Changes to a nanobody against a Bacteroidota release factor domain protein

The target was a prokaryotic-type class I peptide chain release factors domain-containing protein from Bacteroidota.

Target sequence: MHILKKIAERVFDPELEFKATRSSGPGGQNVNKVNTKVSLRFDIHNSEFLVDRERQVLLTKYASKVTTEGVLIIDAQETRSQLQNKELAIQKFYELLSKAFKPKKIRLKTKPGKGAVQKRLNEKKAHGEKKANRRRLE

Starting nanobody, numbered sequentially along the chain: QVKLEESGGGLVQAGGSLRLSCAASGRTFDLLAMGWFRQTPGKERELVAAIIYERDSTHYADSVKGRFTISRDNAKSTVYLQMNSLKPEDTAVYYCAAKVEGARGHYWGPGTQVTVSS

The predicted pose of the binder on its target:
Amino acid sequence: MHILKKIAERVFDPELEFKATRSSGPGGQNVNKVNTKVSLRFDIHNSEFLVDRERQVLLTKYASKVTTEGVLIIDAQETRSQLQNKELAIQKFYELLSKAFKPKKIRLKTKPGKGAVQKRLNEKKAHGEKKANRRRLE
Amino acid sequence: QVKLEESGGGLVQAGGSLRLSCAASGRTFDLLAMGWFRQTPGKERELVAAIIYERDSTHYADSVKGRFTISRDNAKSTVYLQMNSLKPEDTAVYYCAAKVEGARGHYWGPGTQVTVSS
Repeated sequence: MHILKKIAERVFDPELEFKATRSSGPGGQNVNKVNTKVSLRFDIHNSEFLVDRERQVLLTKYASKVTTEGVLIIDAQETRSQLQNKELAIQKFYELLSKAFKPKKIRLKTKPGKGAVQKRLNEKKAHGEKKANRRRLE
Repeated sequence: QVKLEESGGGLVQAGGSLRLSCAASGRTFDLLAMGWFRQTPGKERELVAAIIYERDSTHYADSVKGRFTISRDNAKSTVYLQMNSLKPEDTAVYYCAAKVEGARGHYWGPGTQVTVSS
């Protein structure tokens, strides 16, 4: 199964672990209205839905979010709802995976027309080779 | 603690069918997912099919989609892999795997050989 399909179908969900902790607000006056931080943990090394190439991509791209044991950690504390923060953490996880594996648009070179010139030359070359090959086969 | 026991492997002619079974025993009420992986010598294990219980969803490798069907019993402790239109390329050791809440990694069965002759 291709990695983009694994992401779209959310096959990693059973491998996600969650821990909730209280996050303190600034100052001492917000003792009853603190957000609950949810930390999503995903073990890149031990995931059975990744192949080795995919592990290396994630470990490289997100090294600052990965522990020395290869565990990706993603936090969410945007709301006061633990359930909503859990769903936000899952959303962030799949966004990180998507960014790691979706092809980027090909950037054109800084010299305009280089890509267009190459395209026209390739089309002319392909047409000429087809005609020349027919004559040689005779 | 979960133990997996596989059955149904064997030798079959191309175009034939086999049905694999995997029974999970022990602490099975926390099962999150079960599935089938396969491995040929010298290659990494690959996912064949999975059931994710939380969303009651099924997933298939592209190479088996439309030919293989994963299913489960009502107790969610046994999964089946119906393998139709078998090809020689399906020859592998097939492993049952289970993910249990709170466990690191997956539990694995001992594997069952499937051999498809041309």

All structures here were computed, and every judgment of binding rests on a prediction rather than a measurement.

1. The first mutant carried Ala103Arg in CDR3 of the nanobody, where alanine only grazed the target's Glu17. The change was disfavored by the calculation. Arginine might have been expected to pair with that glutamate, but the mutant could not be placed reliably, and the cause remained unclear. The starting design stayed as the template for the next mutant.

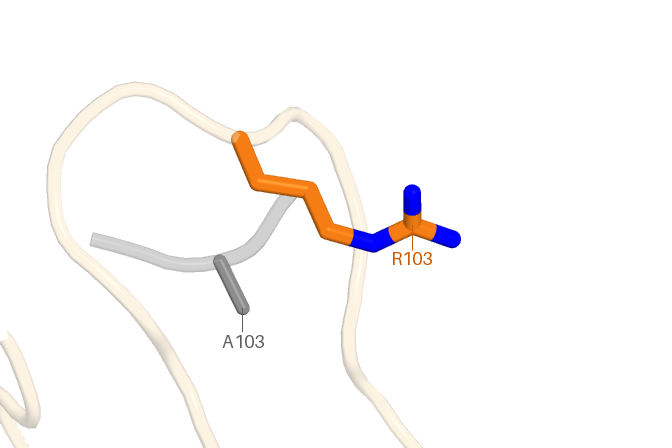
Ala103Arg, with no target residue near enough to draw; in the close-ups the old side chain is gray, the new one orange and target residues blue. These views use one predicted model apiece and draw its polar contacts as dashes; some don't hold up in repeat predictions, and the text doesn't count them.

2. His106Lys replaced a CDR3 histidine that lay against the target's Glu15 and Glu48. It was predicted to improve binding greatly. Lysine packed against Glu48 and formed a salt bridge with it, while the nanobody shifted so that its Leu47 reached Glu48 and its Ala50 reached the target's Phe49. A full positive charge probably suited this acidic patch better than a mostly neutral histidine. This mutant became the template.

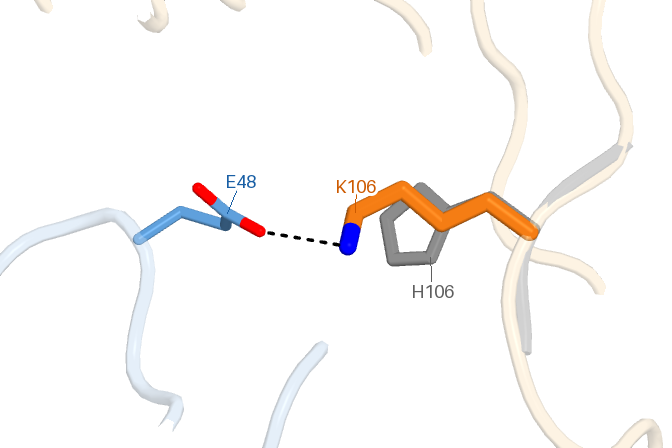
His106Lys beside the target's Glu48.

3. Ile52Leu/Glu101Arg altered a CDR2 isoleucine that rested on the target's Val11 and Pro14, and a CDR3 glutamate at the fringe of the target's Lys86. The pair was predicted to be very harmful and was dropped. With no dependable model of the complex, neither change could be singled out as the cause.

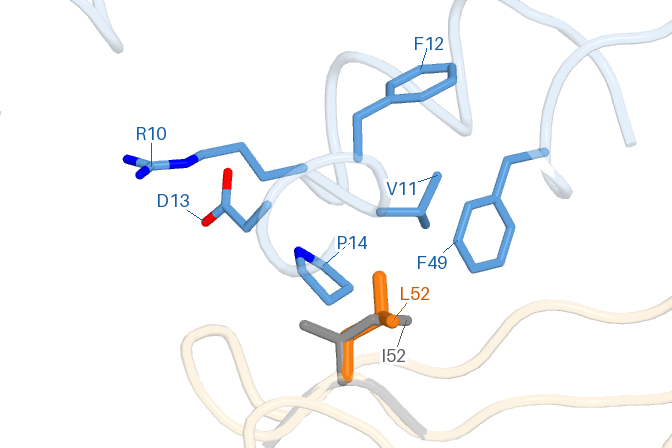
Ile52Leu with the target's Arg10 to Pro14 and Phe49.

4. In Leu32Gln/Lys106Tyr, the CDR1 leucine had packed against the target's Pro14, and the lysine had held the salt bridge to Glu48. The calculation favored this mutant, making it the new template. Gln32 made little contact with Pro14, but Tyr106 lay across Glu15 and Glu48 and hydrogen-bonded to Glu15. The pose shifted, and the nanobody's framework Arg45 took over the salt bridge to Glu48. Position 106 therefore seemed able to do without a charge, perhaps because a broad ring could cover both glutamates, although the two changes were not tested separately.

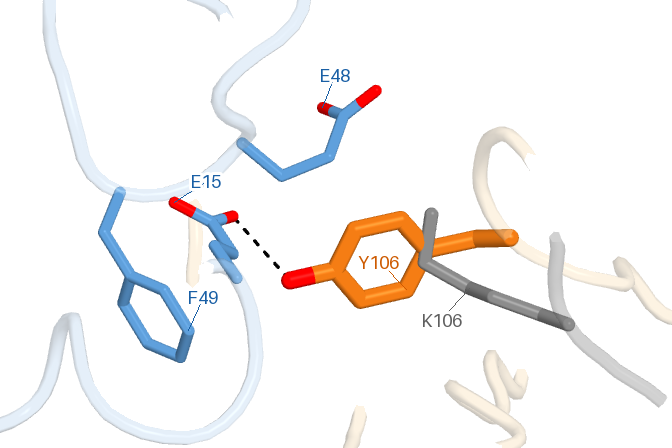
Lys106Tyr with the target's Glu15, Glu48 and Phe49.

5. The next mutant, Ile52Leu/Tyr106Glu, changed the isoleucine on the target's Val11 and Pro14 along with the tyrosine spanning Glu15 and Glu48. It was predicted to destabilize the complex severely, and the template was retained. No trustworthy pose emerged. A carboxylate placed between two target glutamates would probably be repelled, though this pair alone could not establish that.

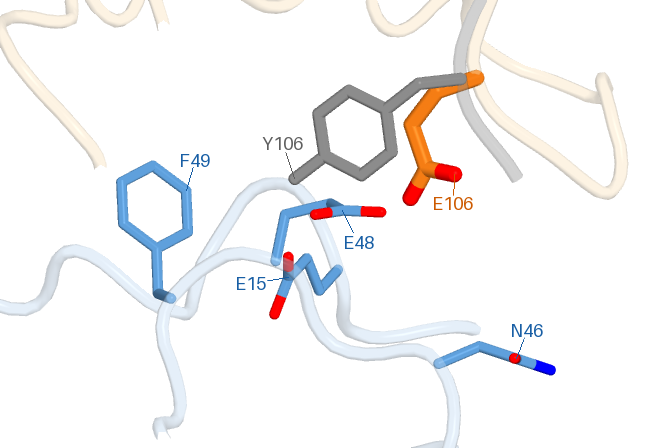
Tyr106Glu with the target's Glu15, Asn46, Glu48 and Phe49.

6. Ile52Val/Arg55Ser/Thr58Ile made three changes in CDR2. Ile52 had touched the target's Val11 and Pro14, Arg55 had hydrogen-bonded to the Glu9 backbone while sitting near the like-charged Arg10, and Thr58 had no consistent partner. Together they were predicted to impair binding sharply and were discarded. In a shifted pose, Val52 kept only Pro14, and neither Ser55 nor Ile58 engaged the target steadily. The nanobody's His59 also lost its hydrogen bond to Glu9, and its Asp62 came close to that acid. Shortening two contacting side chains may have left CDR2 with too little reach.

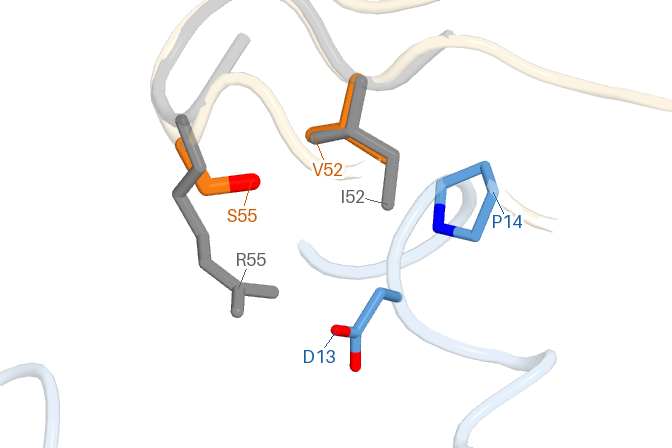
Ile52Val and Arg55Ser with the target's Asp13 and Pro14.

7. Ile52Leu was then made alone, at the residue that rested on the target's Val11 and Pro14. It was predicted to be harmless but brought no clear gain, so the template kept isoleucine. Leucine preserved both contacts, as might be expected of an equally large hydrophobic side chain. Since mutant 5 was built on this same template, the result pointed to Tyr106Glu as the main problem there.

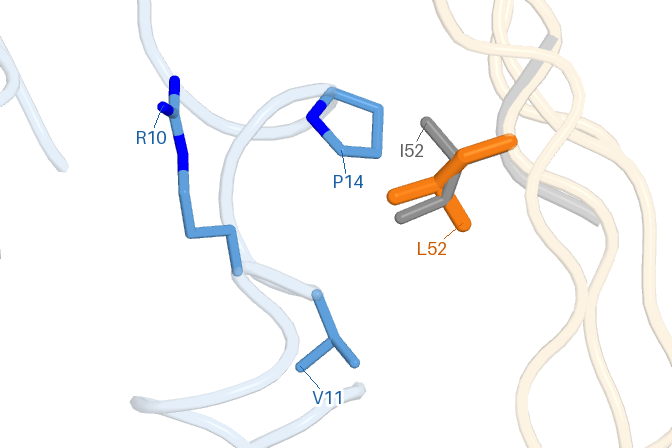
Ile52Leu with the target's Arg10, Val11 and Pro14.

8. Lys99Phe replaced a CDR3 lysine that packed against the target's Pro14. The calculation strongly disfavored it, and lysine was kept. The mutant had no credible pose to inspect. A rigid ring may have fitted poorly where a flexible chain had lain, and the change also removed a positive charge near an acidic stretch of the target.

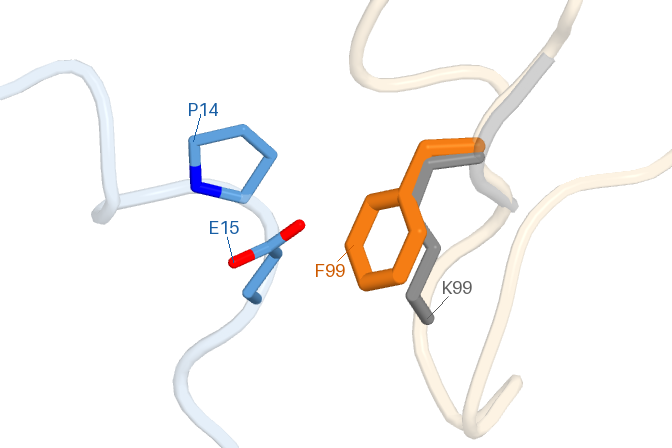
Lys99Phe with the target's Pro14 and Glu15.

9. Gln32Val/Ile52Leu/Glu101Arg touched all three CDRs. Gln32 had skimmed the target's Pro14, Ile52 had packed on Val11 and Pro14, and Glu101 had lacked a steady contact. This combination was predicted to stabilize the complex and became the template. The nanobody settled into a new pose, with Val32 against Glu17, Leu52 against Asp13 and Pro14, and Arg101 hydrogen-bonded to the backbone of Phe18. Its Glu54 also bonded to that backbone, and its Leu47 and Ala50 closed in on Pro14, while His59 largely let go of Glu9. The gain plausibly came from surrounding the proline and engaging the neighboring strand. Two of these changes had been strongly disfavored in mutant 3, when positions 32 and 106 were different, so their effect evidently depended on context.

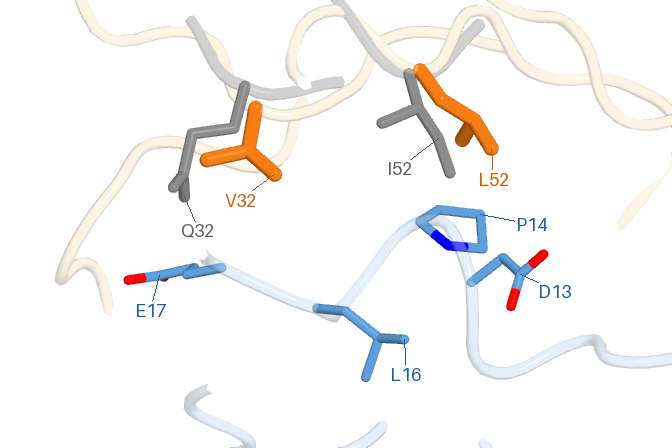
Ile52Leu and Gln32Val with the target's Asp13, Pro14, Leu16 and Glu17.

10. Leu52Ile/Tyr106His restored two starting residues. The leucine had lain on the target's Asp13 and Pro14, and the tyrosine had covered Glu15 and Glu48, hydrogen-bonding to the former. Binding was predicted to be badly impaired, so both reversions were rejected. The complex could not be modelled with confidence. Histidine had already fared worse than lysine at 106, and isoleucine may have fitted the new pose less well, but their shares could not be separated.

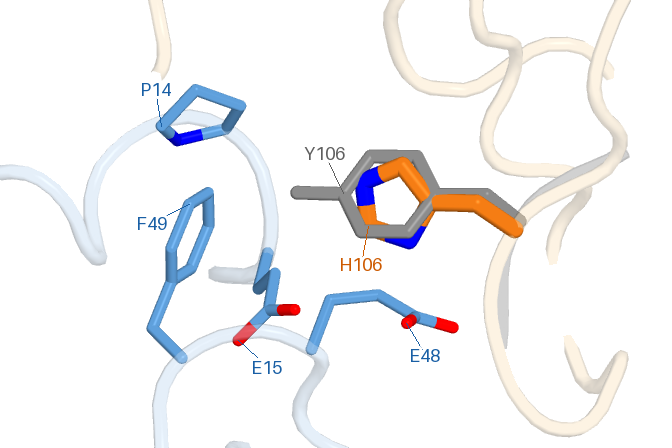
Tyr106His with the target's Pro14, Glu15, Glu48 and Phe49.

11. Arg55Gln/Tyr106Phe changed the same tyrosine on Glu15 and Glu48, plus the CDR2 arginine. In the current pose, that arginine formed salt bridges with the target's Asp13 and Glu87, packed on Phe18 and Ile90, and sat close to Arg10. The pair was predicted to be helpful and was carried forward as the template. Gln55 kept the packing on Phe18 and Ile90 and hydrogen-bonded to the Asp13 backbone. Phe106 lost the hydrogen bond but added Pro14 to its contacts with both glutamates, while the nanobody's Ala50 left Pro14. Relief of repulsion from Arg10, extra packing by the ring, or both may have outweighed the lost polar contacts.

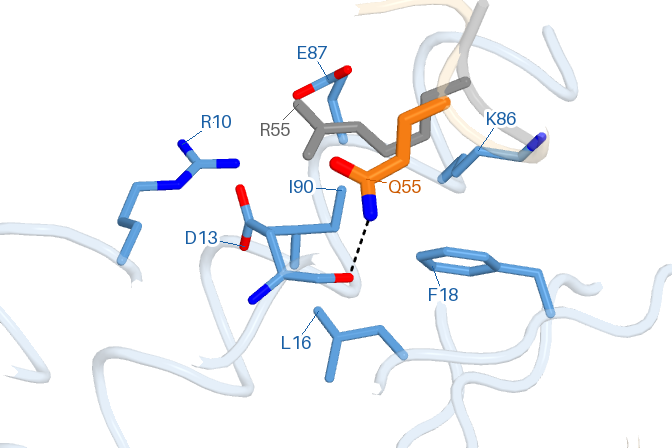
Arg55Gln among the target's Arg10, Asp13, Phe18, Glu87 and Ile90.

12. His59Glu altered a CDR2 histidine that now only brushed the target's Glu9, Arg10 and Val11. The change was predicted to be very harmful and was not kept. No reliable pose was found, and such light contacts did not explain so large an effect. One possibility was repulsion from the target's nearby Glu9 and Asp13.

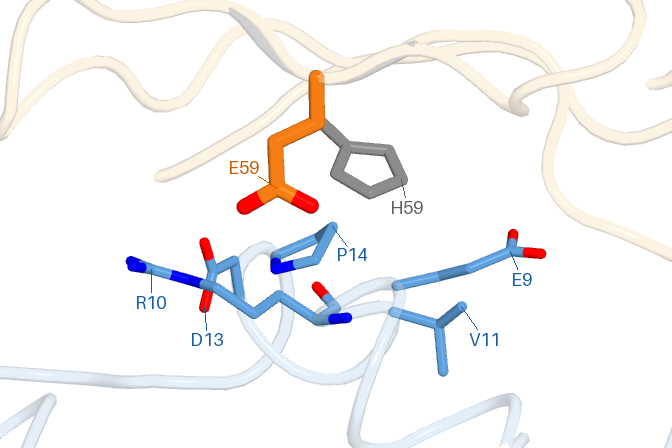
His59Glu with the target's Glu9, Arg10, Val11, Asp13 and Pro14.

13. Glu54Ile/Gly105Lys/Phe106Asp combined one CDR2 change with two in CDR3. Glu54 had packed on the target's Phe18 and hydrogen-bonded to its backbone, while its own backbone bonded to Lys86. Gly105 had been in marginal contact with Asn46, and Phe106 had covered Pro14, Glu15 and Glu48. The trio was predicted to destabilize the complex heavily, leaving the template unchanged. No convincing pose remained. Isoleucine could not supply a side-chain hydrogen bond, and aspartate put an acid beside two glutamates, as in mutant 5; any of the three changes might have contributed.

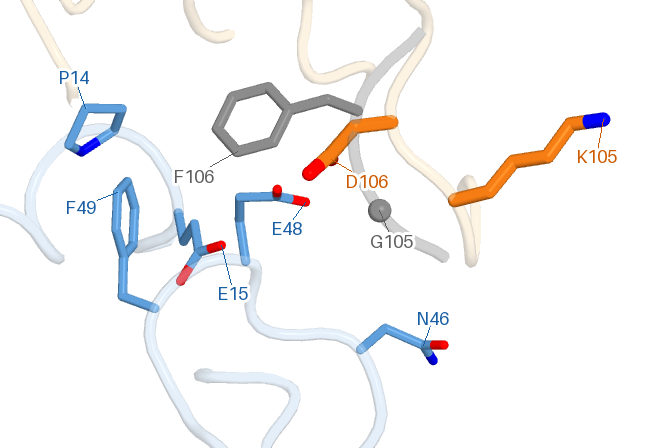
Phe106Asp and Gly105Lys with the target's Pro14, Glu15, Asn46, Glu48 and Phe49.

14. Arg104Phe replaced a CDR3 arginine that leaned on the target's Asn46. The calculation was essentially indifferent, and arginine stayed. Phenylalanine made the same contact, suggesting that this position provided packing and had little need of a charge in this pose.

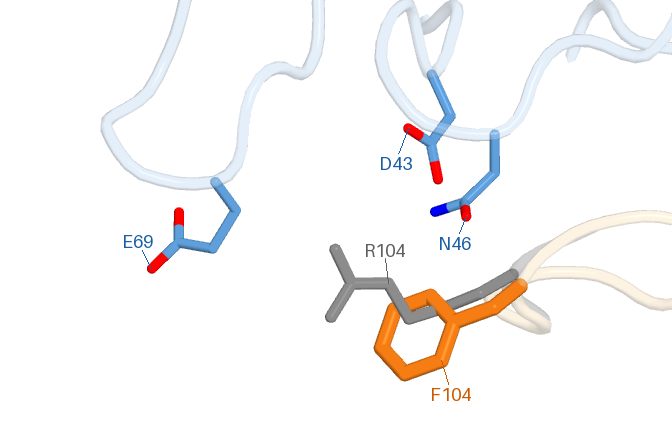
Arg104Phe with the target's Asp43, Asn46 and Glu69.

15. Gly102Ser added a side chain to a CDR3 residue whose backbone hydrogen-bonded to the target's Glu17. Predicted binding was about the same, and the template kept glycine. Serine retained the bond, presumably because a main-chain contact could tolerate a small side chain.

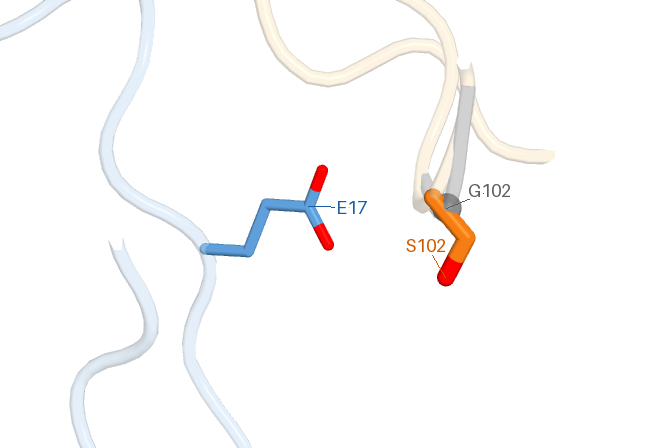
Gly102Ser beside the target's Glu17.

The best design overall was mutant 11, which differed from the start by Leu32Val/Ile52Leu/Arg55Gln/Glu101Arg/His106Phe. Its interface was modelled with confidence, and it was predicted to bind far better than the starting nanobody.

Final sequence: QVKLEESGGGLVQAGGSLRLSCAASGRTFDLVAMGWFRQTPGKERELVAAILYEQDSTHYADSVKGRFTISRDNAKSTVYLQMNSLKPEDTAVYYCAAKVRGARGFYWGPGTQVTVSS

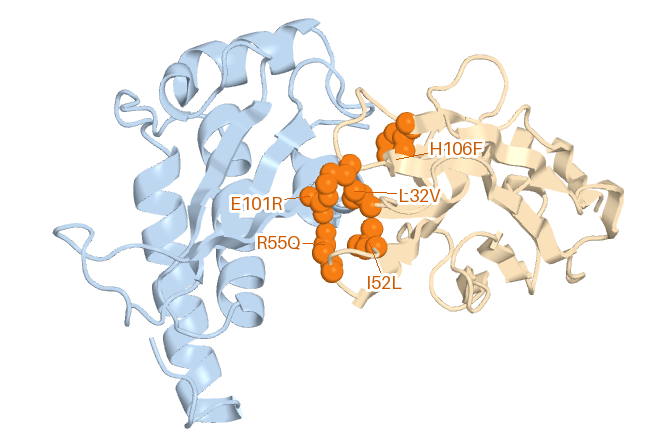
The final complex, with the target pale blue, the nanobody pale orange and side chains that differ from the start as orange spheres.

Against this target, the predictions favored hydrophobic packing around Pro14, supplied by the nanobody's Ala33, Leu47, Leu52 and Phe106. The target's Glu48 and Phe49 formed an adjoining anchor, with framework Phe37 on both, Leu47 on Phe49 and Trp108 on Glu48. At binder position 106, lysine was preferred to histidine, and the best designs carried tyrosine or phenylalanine, each introduced alongside another change.

Along the target's Glu17 and Phe18 strand, the favored design used a small hydrophobic Val32, a salt bridge from Lys99, and hydrogen bonds from Glu54, Arg101 and the backbone of Gly102. Position 55 appeared to suit a neutral polar side chain long enough to reach Phe18 and Ile90. Positions 102 and 104 tolerated the substitutions tried. The predictions argued against acids at 59 and 106, phenylalanine at 99, arginine at 103 in the starting design and, less certainly, shortening 52 and 55 together or giving up Glu54.